Biochemist: The target is the dimerisation/phosphoacceptor domain-containing protein of a Nitrospirales signal transduction histidine kinase: MMTQQSTPITNTSLPGLPDDSAQNGKLLHSLSNKLLPIVVFSELALRRCEDEQLKRQLEKIHGAAEQARDILVEIRGLHAAKKS

The starting binder is a nanobody, numbered sequentially along its chain: QVQLVESGGGLVQPGGSLRLSCAASGFTLSDYNMNWVRQPPGKGLEWVSGIYKGGGLITYADSVEGRFTIIRDNDKKMVYLQMTSLKTEDTAVYYCAREGKGGGYSDGDDGYVEGQGTQVTVSS

In silico complex, binder last:
């Protein structure tokens, strides 16, 4: 199976296209809005779950979601600082 | 004891405004991410908005963005939800929720907490 043909990983924008910084800000905002309910509802599920095997799986999901949220918060902070 | 008490709900016409309040006690509010969730009649919980413990990062469900504003006042130990341009679809019991503190492990005192809720009814 092939087969990644990768273009060079650069920040080069095509001529005449909008600045990707604004689009990245919108995507970060949208991602934050989708991730927060995962954090909240996985924690609610943990409180209600009595199956120990499922509970351990939910703990992994919740922990990963929290870590993702914290990373995203950091990325959003760096993005905001870059624009100032 | 850790406690969240919501208030400010009521009956309002479509297009109206309400401000919900959440009084926090028994913990240091500034250490926790805070959220609003709601339960429409006959439906499951729906996440509405969140505000991070450090302030400054605020999130909203698509259905309320641009109409609702979450506010934290750590000194007064209050969280608010300012709601404007209310729609009949916003009818629900609204709950203030504290996320579990980092790590998310089975820490009873540092875990998720919600209040009793406050009813918002948007009807002509």
């Amino acid at each position: 199976m092939m087969t990644q043909q990768s273009t060079p990983i650069t920040n080069t924008s095509l001529p005449g296209l909008p600045d990707d910084s604004a689009q990245n800000g919108k995507l970060l905002h949208s991602l934050s809005n989708k991730l927060l309910p995962i954090v909240v509802f996985s924690e609610l599920a943990l409180r209600r779950c009595e199956d120990e095997q499922l509970k351990r799986q939910l703990e992994k999901i919740h922990g990963a979601a929290e870590q993702a949220r914290d990373i995203l918060v950091e990325i959003r902070g760096l993005h905001a600082a870059k624009k100032s | 004891q850790v406690q969240l008490v919501e208030s400010g709900g009521g009956l309002v016409q479509p297009g109206g405004s309400l401000r919900l309040s959440c009084a926090a006690s028994g913990f240091t509010l500034s250490d926790y991410n805070m959220n609003w969730v709601r339960q429409p009649p006959g439906k499951g919980l729906e996440w509405v908005s969140g505000i991070y413990k450090g302030g400054g990062l605020i999130t909203y469900a698509d259905s309320v963005e641009g109409r609702f504003t979450i506010i934290r006042d750590n000194d007064k130990k209050m969280v608010y939800l300012q709601m404007t341009s209310l729609k009949t679809e916003d009818t629900a019991v609204y709950y203030c929720a504290r996320e579990g503190k980092g790590g998310g492990y089975s820490d009873g005192d540092d875990g998720y907490v919600e209040g009793q809720g406050t009813q918002v009814t948007v009807s002509s």

How does it sit?

Structural biologist: Every structure and outcome here is computed, with no binding measurements behind it. The nanobody lies against the target's helices, its W47 covering a largely hydrophobic patch that includes target L36, P37, V40 and F41. Binder Y52 and L57 meet target V73, while binder D62 and E99 form salt bridges with target K34 and R69, respectively.

Biochemist: How would you characterise the impact of the binder edit G102R on the bound state?

Structural biologist: It is predicted to be essentially unaltered, so the starting design stays. Like glycine, arginine only grazes target E66, forming no salt bridge despite their opposite charges.

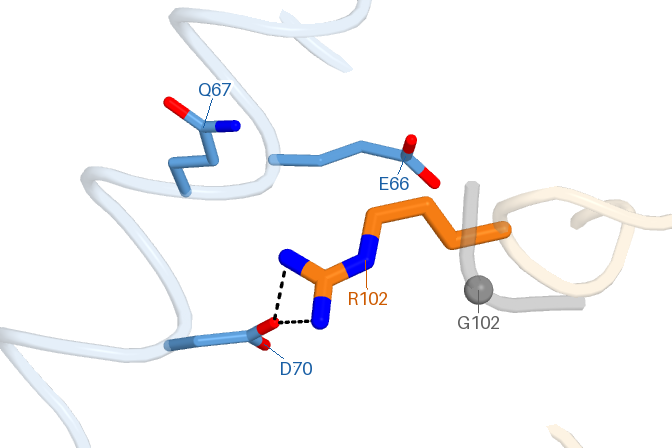
G102R near target E66, Q67 and D70, with the old side chain gray, the new one orange and target residues blue. Throughout, dashed lines are the polar contacts of just the one model drawn; the text counts only contacts that most of the models share.

Biochemist: Evaluate Y52H together with G102R against the starting design.

Structural biologist: The pair probably outperforms it, and both edits carry forward. Histidine keeps tyrosine's contact with target V73 but gives up target R69, which binder L57 now meets. Binder R102 remains marginal, and binder G104 and Y112 lose backbone hydrogen bonds. Since G102R alone is neutral, I infer that the smaller ring at 52 helps, alone or in combination.

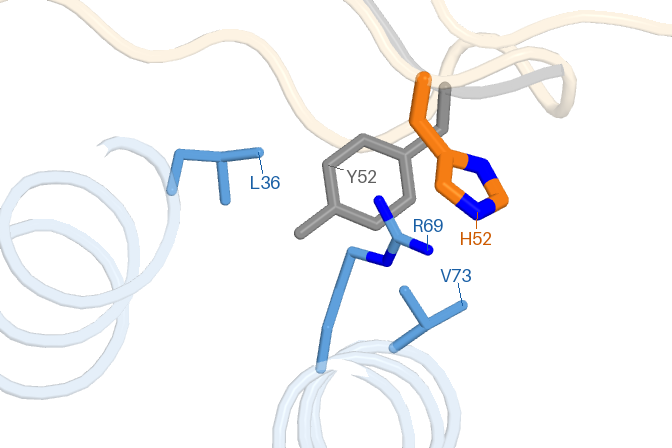
Y52H beside target L36, R69 and V73.

Biochemist: Would you expect G100K with Y112A to help the binder engage?

Structural biologist: No, they should hinder engagement. Binder G100 makes a backbone hydrogen bond to target E43, and binder Y112 rests against target E43, L44 and R47. The variant cannot be placed reliably. Losing the aromatic surface may be costly, but this step cannot separate the edits.

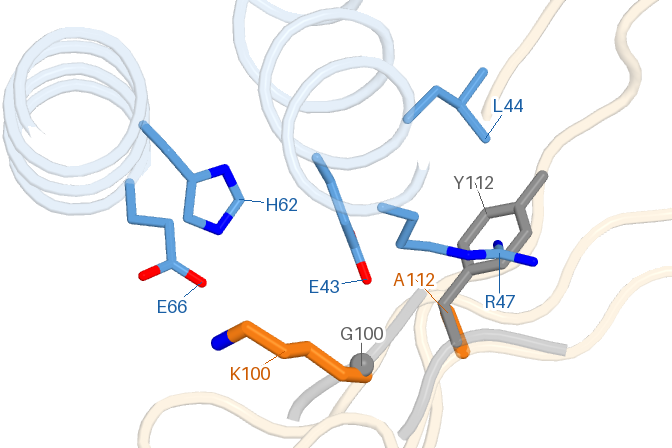
G100K and Y112A with target E43, L44, R47, H62 and E66.

Biochemist: Claim: N35I is predicted to improve on the best design so far. Agree or disagree?

Structural biologist: Disagree; it is expected to bind worse. Binder N35 just brushes target L36 and V40. Isoleucine seems suited to those hydrophobic neighbours, yet yields no dependable arrangement. Perhaps its branching near the backbone fits poorly.

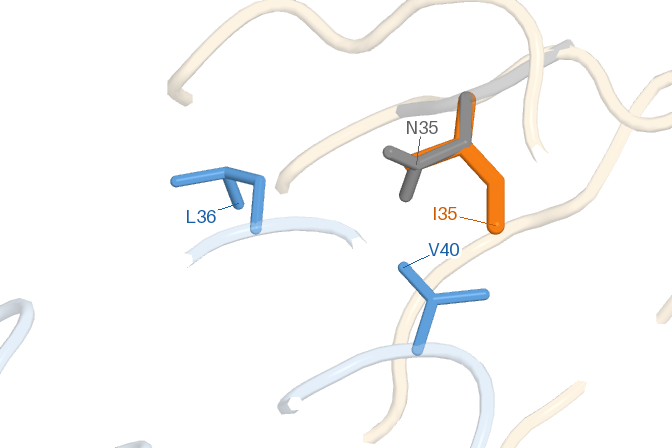
N35I beside target L36 and V40.

Biochemist: How does N33R, on the binder, affect the bound state?

Structural biologist: It is predicted to be strongly destabilised. The asparagine lies at the edge of target R69. The new contacts are uncertain, but arginine could bring both crowding and a repelling positive charge.

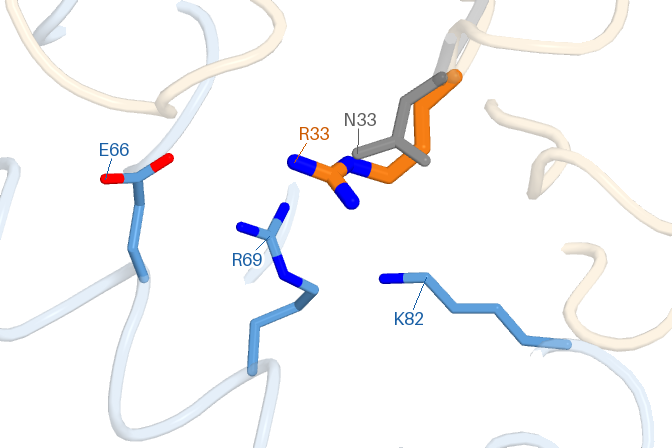
Binder N33R with target E66, R69 and K82.

Biochemist: Evaluate I58Q plus G100R against the best design so far.

Structural biologist: The variant probably matches it, so neither edit stays. Either residue at 58 only skims target H29 and N33. Binder R100 keeps the backbone bond to target E43, adds packing against target E43 and H62, and forms a salt bridge with target E66. Binder Y112 gains a backbone bond to target R47, but binder L57 loses target R69, possibly offsetting the gains.

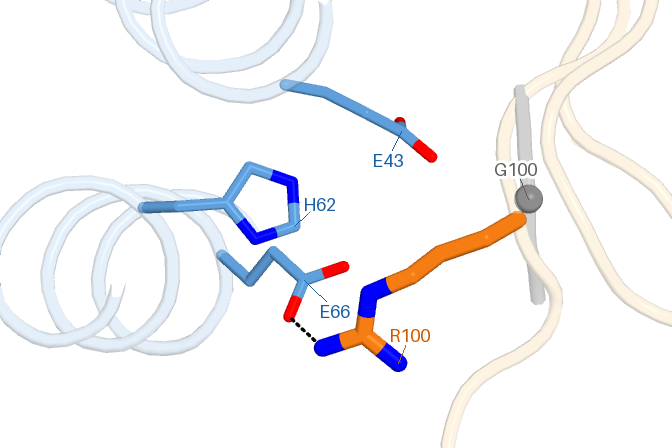
G100R among target E43, H62 and E66.

Biochemist: Would you expect T59H to help engagement?

Structural biologist: No, it should hinder it. Binder T59 nestles against target S32, N33 and L36. With histidine no clear binding mode emerges, and I suspect the ring needs too much room.

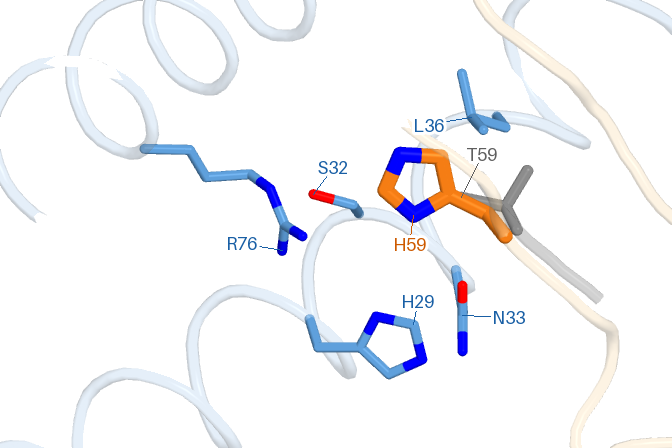
T59H with target H29, S32, N33 and L36.

Biochemist: Claim: T59L gives better predicted binding. Agree or disagree?

Structural biologist: Disagree; it is expected to bind far worse, and its placement is unresolved. Leucine adds bulk and removes threonine's hydroxyl beside the polar target S32 and N33. Together with histidine's result, that suggests a tight space.

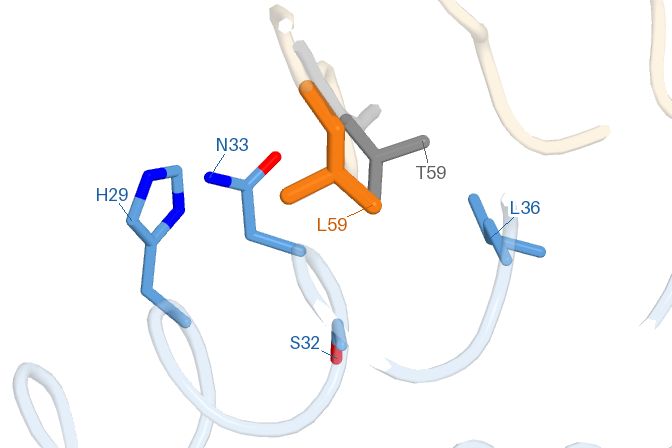
T59L with target H29, S32, N33 and L36.

Biochemist: What is the impact of E99Y on the bound state?

Structural biologist: It is greatly destabilised in the prediction. Binder E99 pairs with target R69, although it also sits near the like charge of target E43. Tyrosine's contacts cannot be assigned, but it removes the charge and adds bulk, so the salt bridge may be worth that repulsion.

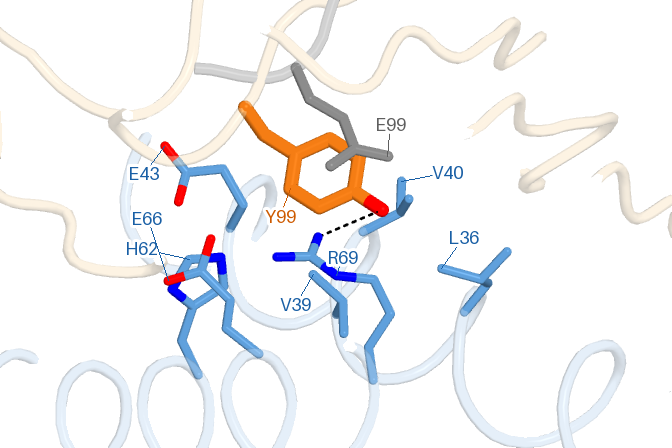
E99Y among target V40, E43, E66 and R69.

Biochemist: How does L57Q compare with the best design so far?

Structural biologist: It probably underperforms. Leucine lies against target S32, R69, V73 and R76, whereas the glutamine variant has no trustworthy placement. A polar amide presumably suits valine and the arginines' hydrocarbon stems less well.

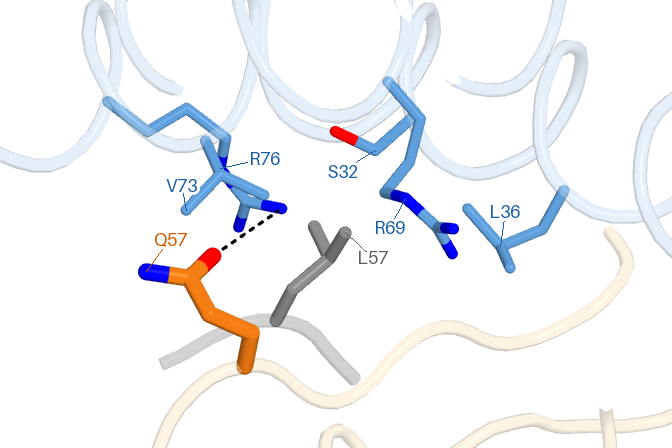
L57Q near target S32, R69, V73 and R76.

Biochemist: Would G100K help on its own?

Structural biologist: No, predicted engagement seems unaffected. Lysine retains the backbone bond to target E43 and adds a salt bridge to target E66, without benefit. This points to Y112A as the likely liability in the earlier pair.

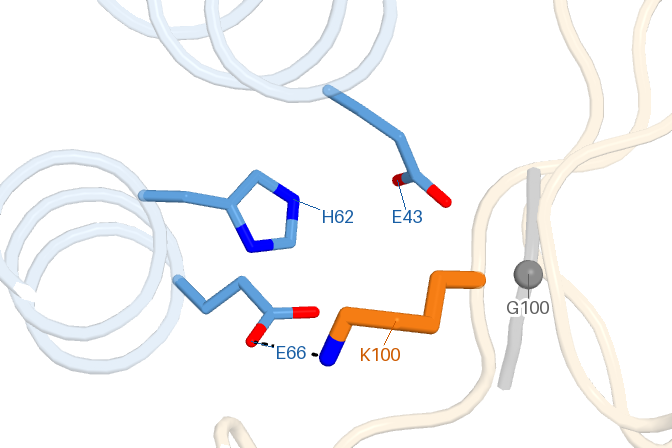
G100K among target E43, H62 and E66.

Biochemist: Claim: R102H should make a better binder. Agree or disagree?

Structural biologist: Disagree; it is predicted to be about equal, so arginine stays. Both side chains make only glancing contact with target E66, suggesting this position contributes little.

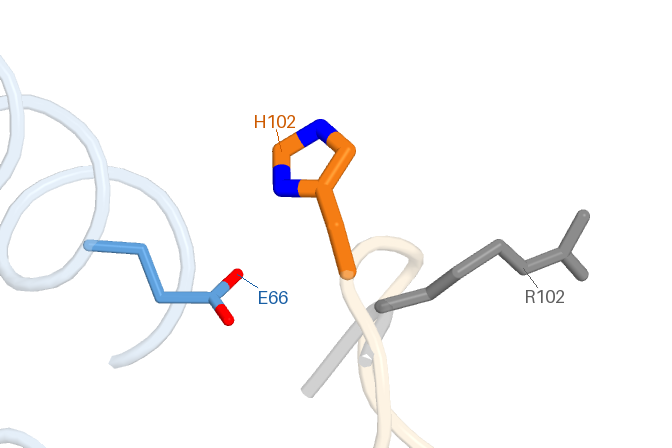
R102H near target E66.

Biochemist: How would you characterise the bound state with H52A?

Structural biologist: It is modelled as destabilised. Binder H52 leans on target V73. The variant's geometry is uncertain, but alanine's methyl group is probably too short to replace the ring.

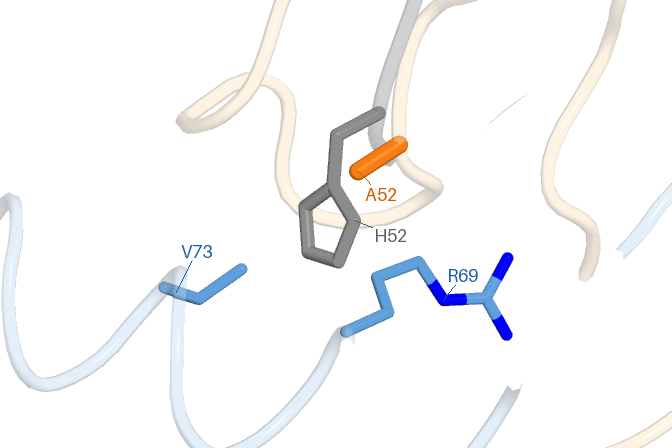
H52A beside target R69 and V73.

Biochemist: Evaluate G103Y against the best design so far.

Structural biologist: It probably matches it and is not kept. Glycine hardly reaches target H62 and E66, while tyrosine rests against E66 and makes a backbone hydrogen bond to it. Binder G104 and Y105 gain contacts too, so the contacts don't explain the tie.

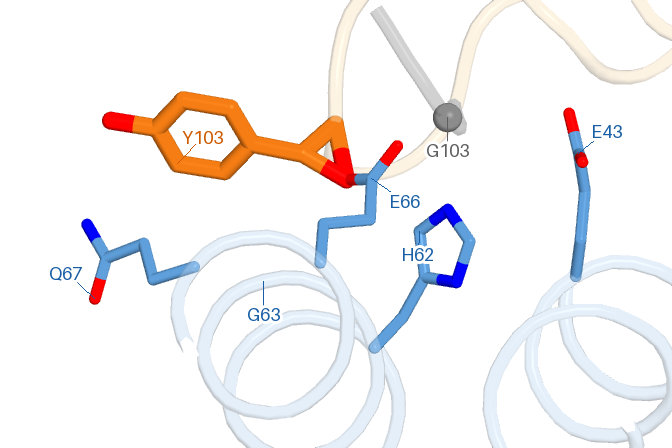
G103Y near target H62, G63, E66 and Q67.

Biochemist: Would you expect T59S to help the binder engage?

Structural biologist: Yes, it should help, and it carries forward. Serine preserves the packing against target N33 and L36 and now hydrogen-bonds to target S32. Binder Y112 also gains a backbone bond to target R47. Shedding threonine's methyl may let the hydroxyl settle into a cramped site.

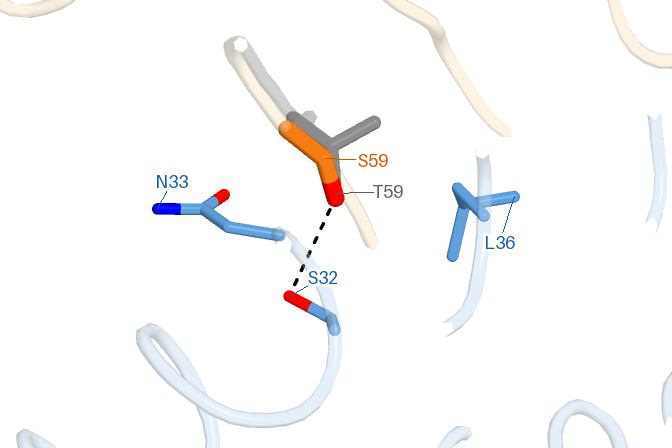
T59S beside target S32, N33 and L36.

Biochemist: Claim: Y112D improves predicted binding. Agree or disagree?

Structural biologist: Disagree; it is expected to bind far worse. Tyrosine spans target E43, L44 and R47, and the aspartate variant finds no convincing fit. Aspartate could in principle pair with target R47, but losing the ring and putting negative charge near target E43 plausibly cost more.

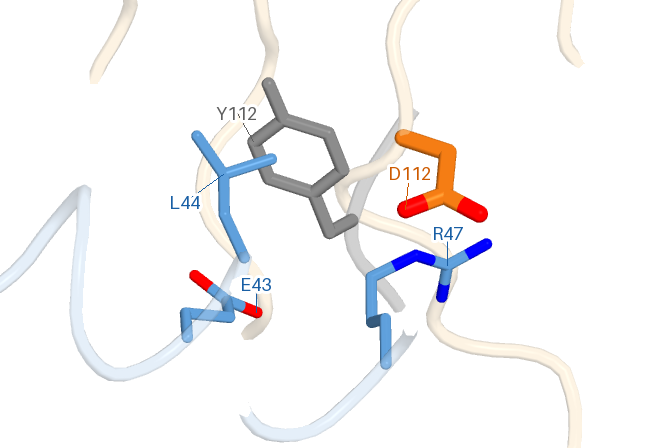
Y112D laid onto the earlier design's pose, with target E43, L44 and R47.

Biochemist: What do S59H and Y105F together do to the bound state?

Structural biologist: They are predicted to destabilise it severely, leaving the new contacts unknown. Binder S59 loses the hydroxyl that bonds to target S32, while binder Y105, which touches target L46, keeps its ring but loses its hydroxyl. The earlier histidine result makes position 59 suspect, though Y105F may contribute.

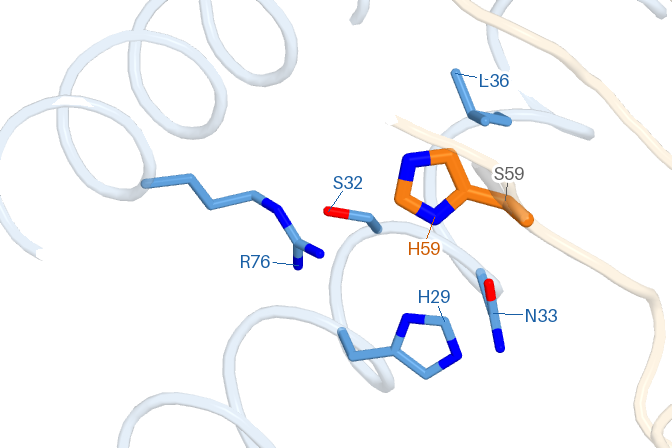
S59H with target H29, S32, N33 and L36.

Biochemist: Evaluate N35F against the best design so far.

Structural biologist: It probably outperforms it by a wide margin, and is kept. Asparagine by now rests against target V40, as does phenylalanine. Binder V37 gains target F41, and binder L57 trades target S32 for L36. Binder S59 shifts its hydrogen bond from target S32 to the backbone of target N33, and binder Y112 loses its backbone bond to target R47. I infer that a flat ring seats the hydrophobic patch better. Hydrophobicity alone cannot be the reason, given isoleucine's result on an earlier design.

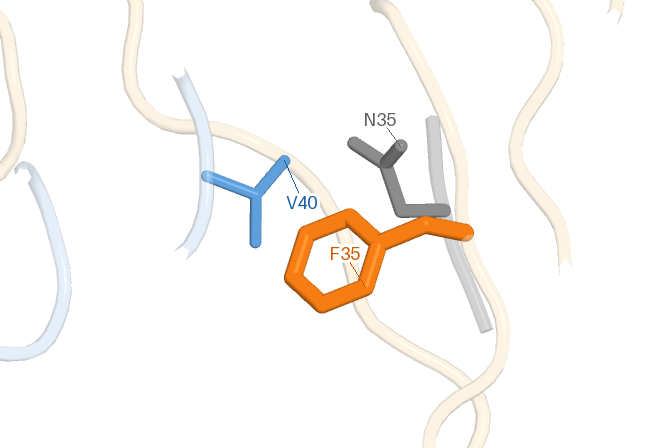
N35F beside target V40.

Biochemist: Would you expect G56A to help engagement?

Structural biologist: No, it seems unaffected in the prediction, so glycine stays. Alanine keeps the backbone hydrogen bond to target R76 and adds contact with target V73, apparently too little to matter.

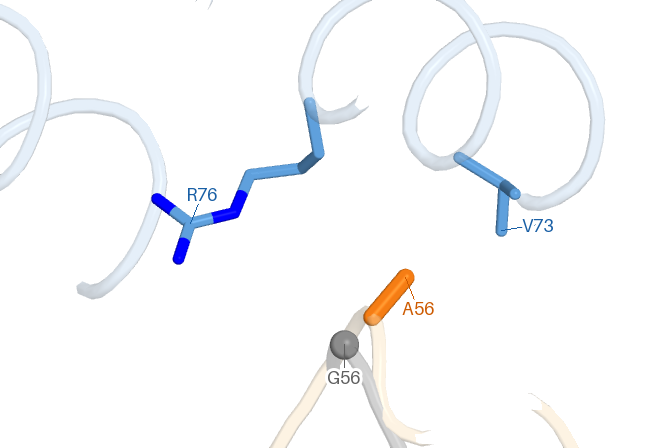
G56A near target V73 and R76.

Biochemist: Which design is best overall?

Structural biologist: The one carrying N35F, Y52H, T59S and G102R: QVQLVESGGGLVQPGGSLRLSCAASGFTLSDYNMFWVRQPPGKGLEWVSGIHKGGGLISYADSVEGRFTIIRDNDKKMVYLQMTSLKTEDTAVYYCAREGKRGGYSDGDDGYVEGQGTQVTVSS

It is predicted to be far better than the start, with moderate confidence in its interface.

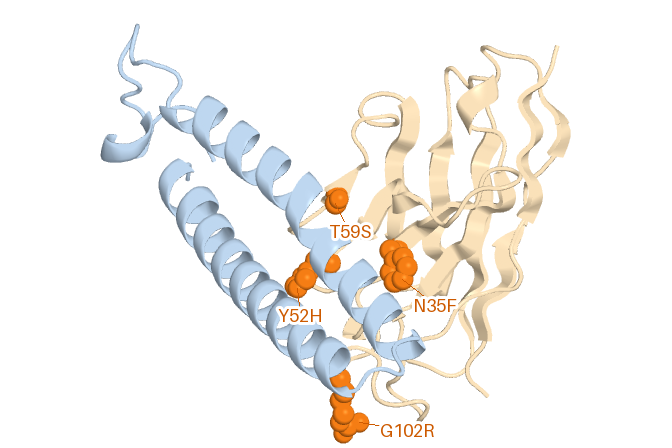
The final complex, with the target pale blue, the binder pale orange and side chains that differ from the start as orange spheres.

Biochemist: What does this target want from a binder?

Structural biologist: The predictions favor aromatic and hydrophobic cover for target L36, P37, V40 and F41, supplied by binder F35 and the unedited V37 and W47. Around that core, they favor histidine at binder 52 and leucine at 57 against target V73, a small hydroxyl-bearing serine at binder 59 beside target S32 and N33, glutamate at binder 99 for target R69, and tyrosine at binder 112 across target L44 and R47.

On the binder, they argue against arginine at 33, isoleucine at 35, alanine at 52, glutamine at 57, bulk at 59, tyrosine at 99 and removing the ring at 112. Binder positions 56, 100, 102 and 103 tolerate the single edits tried, but even added contacts there bring no predicted gain.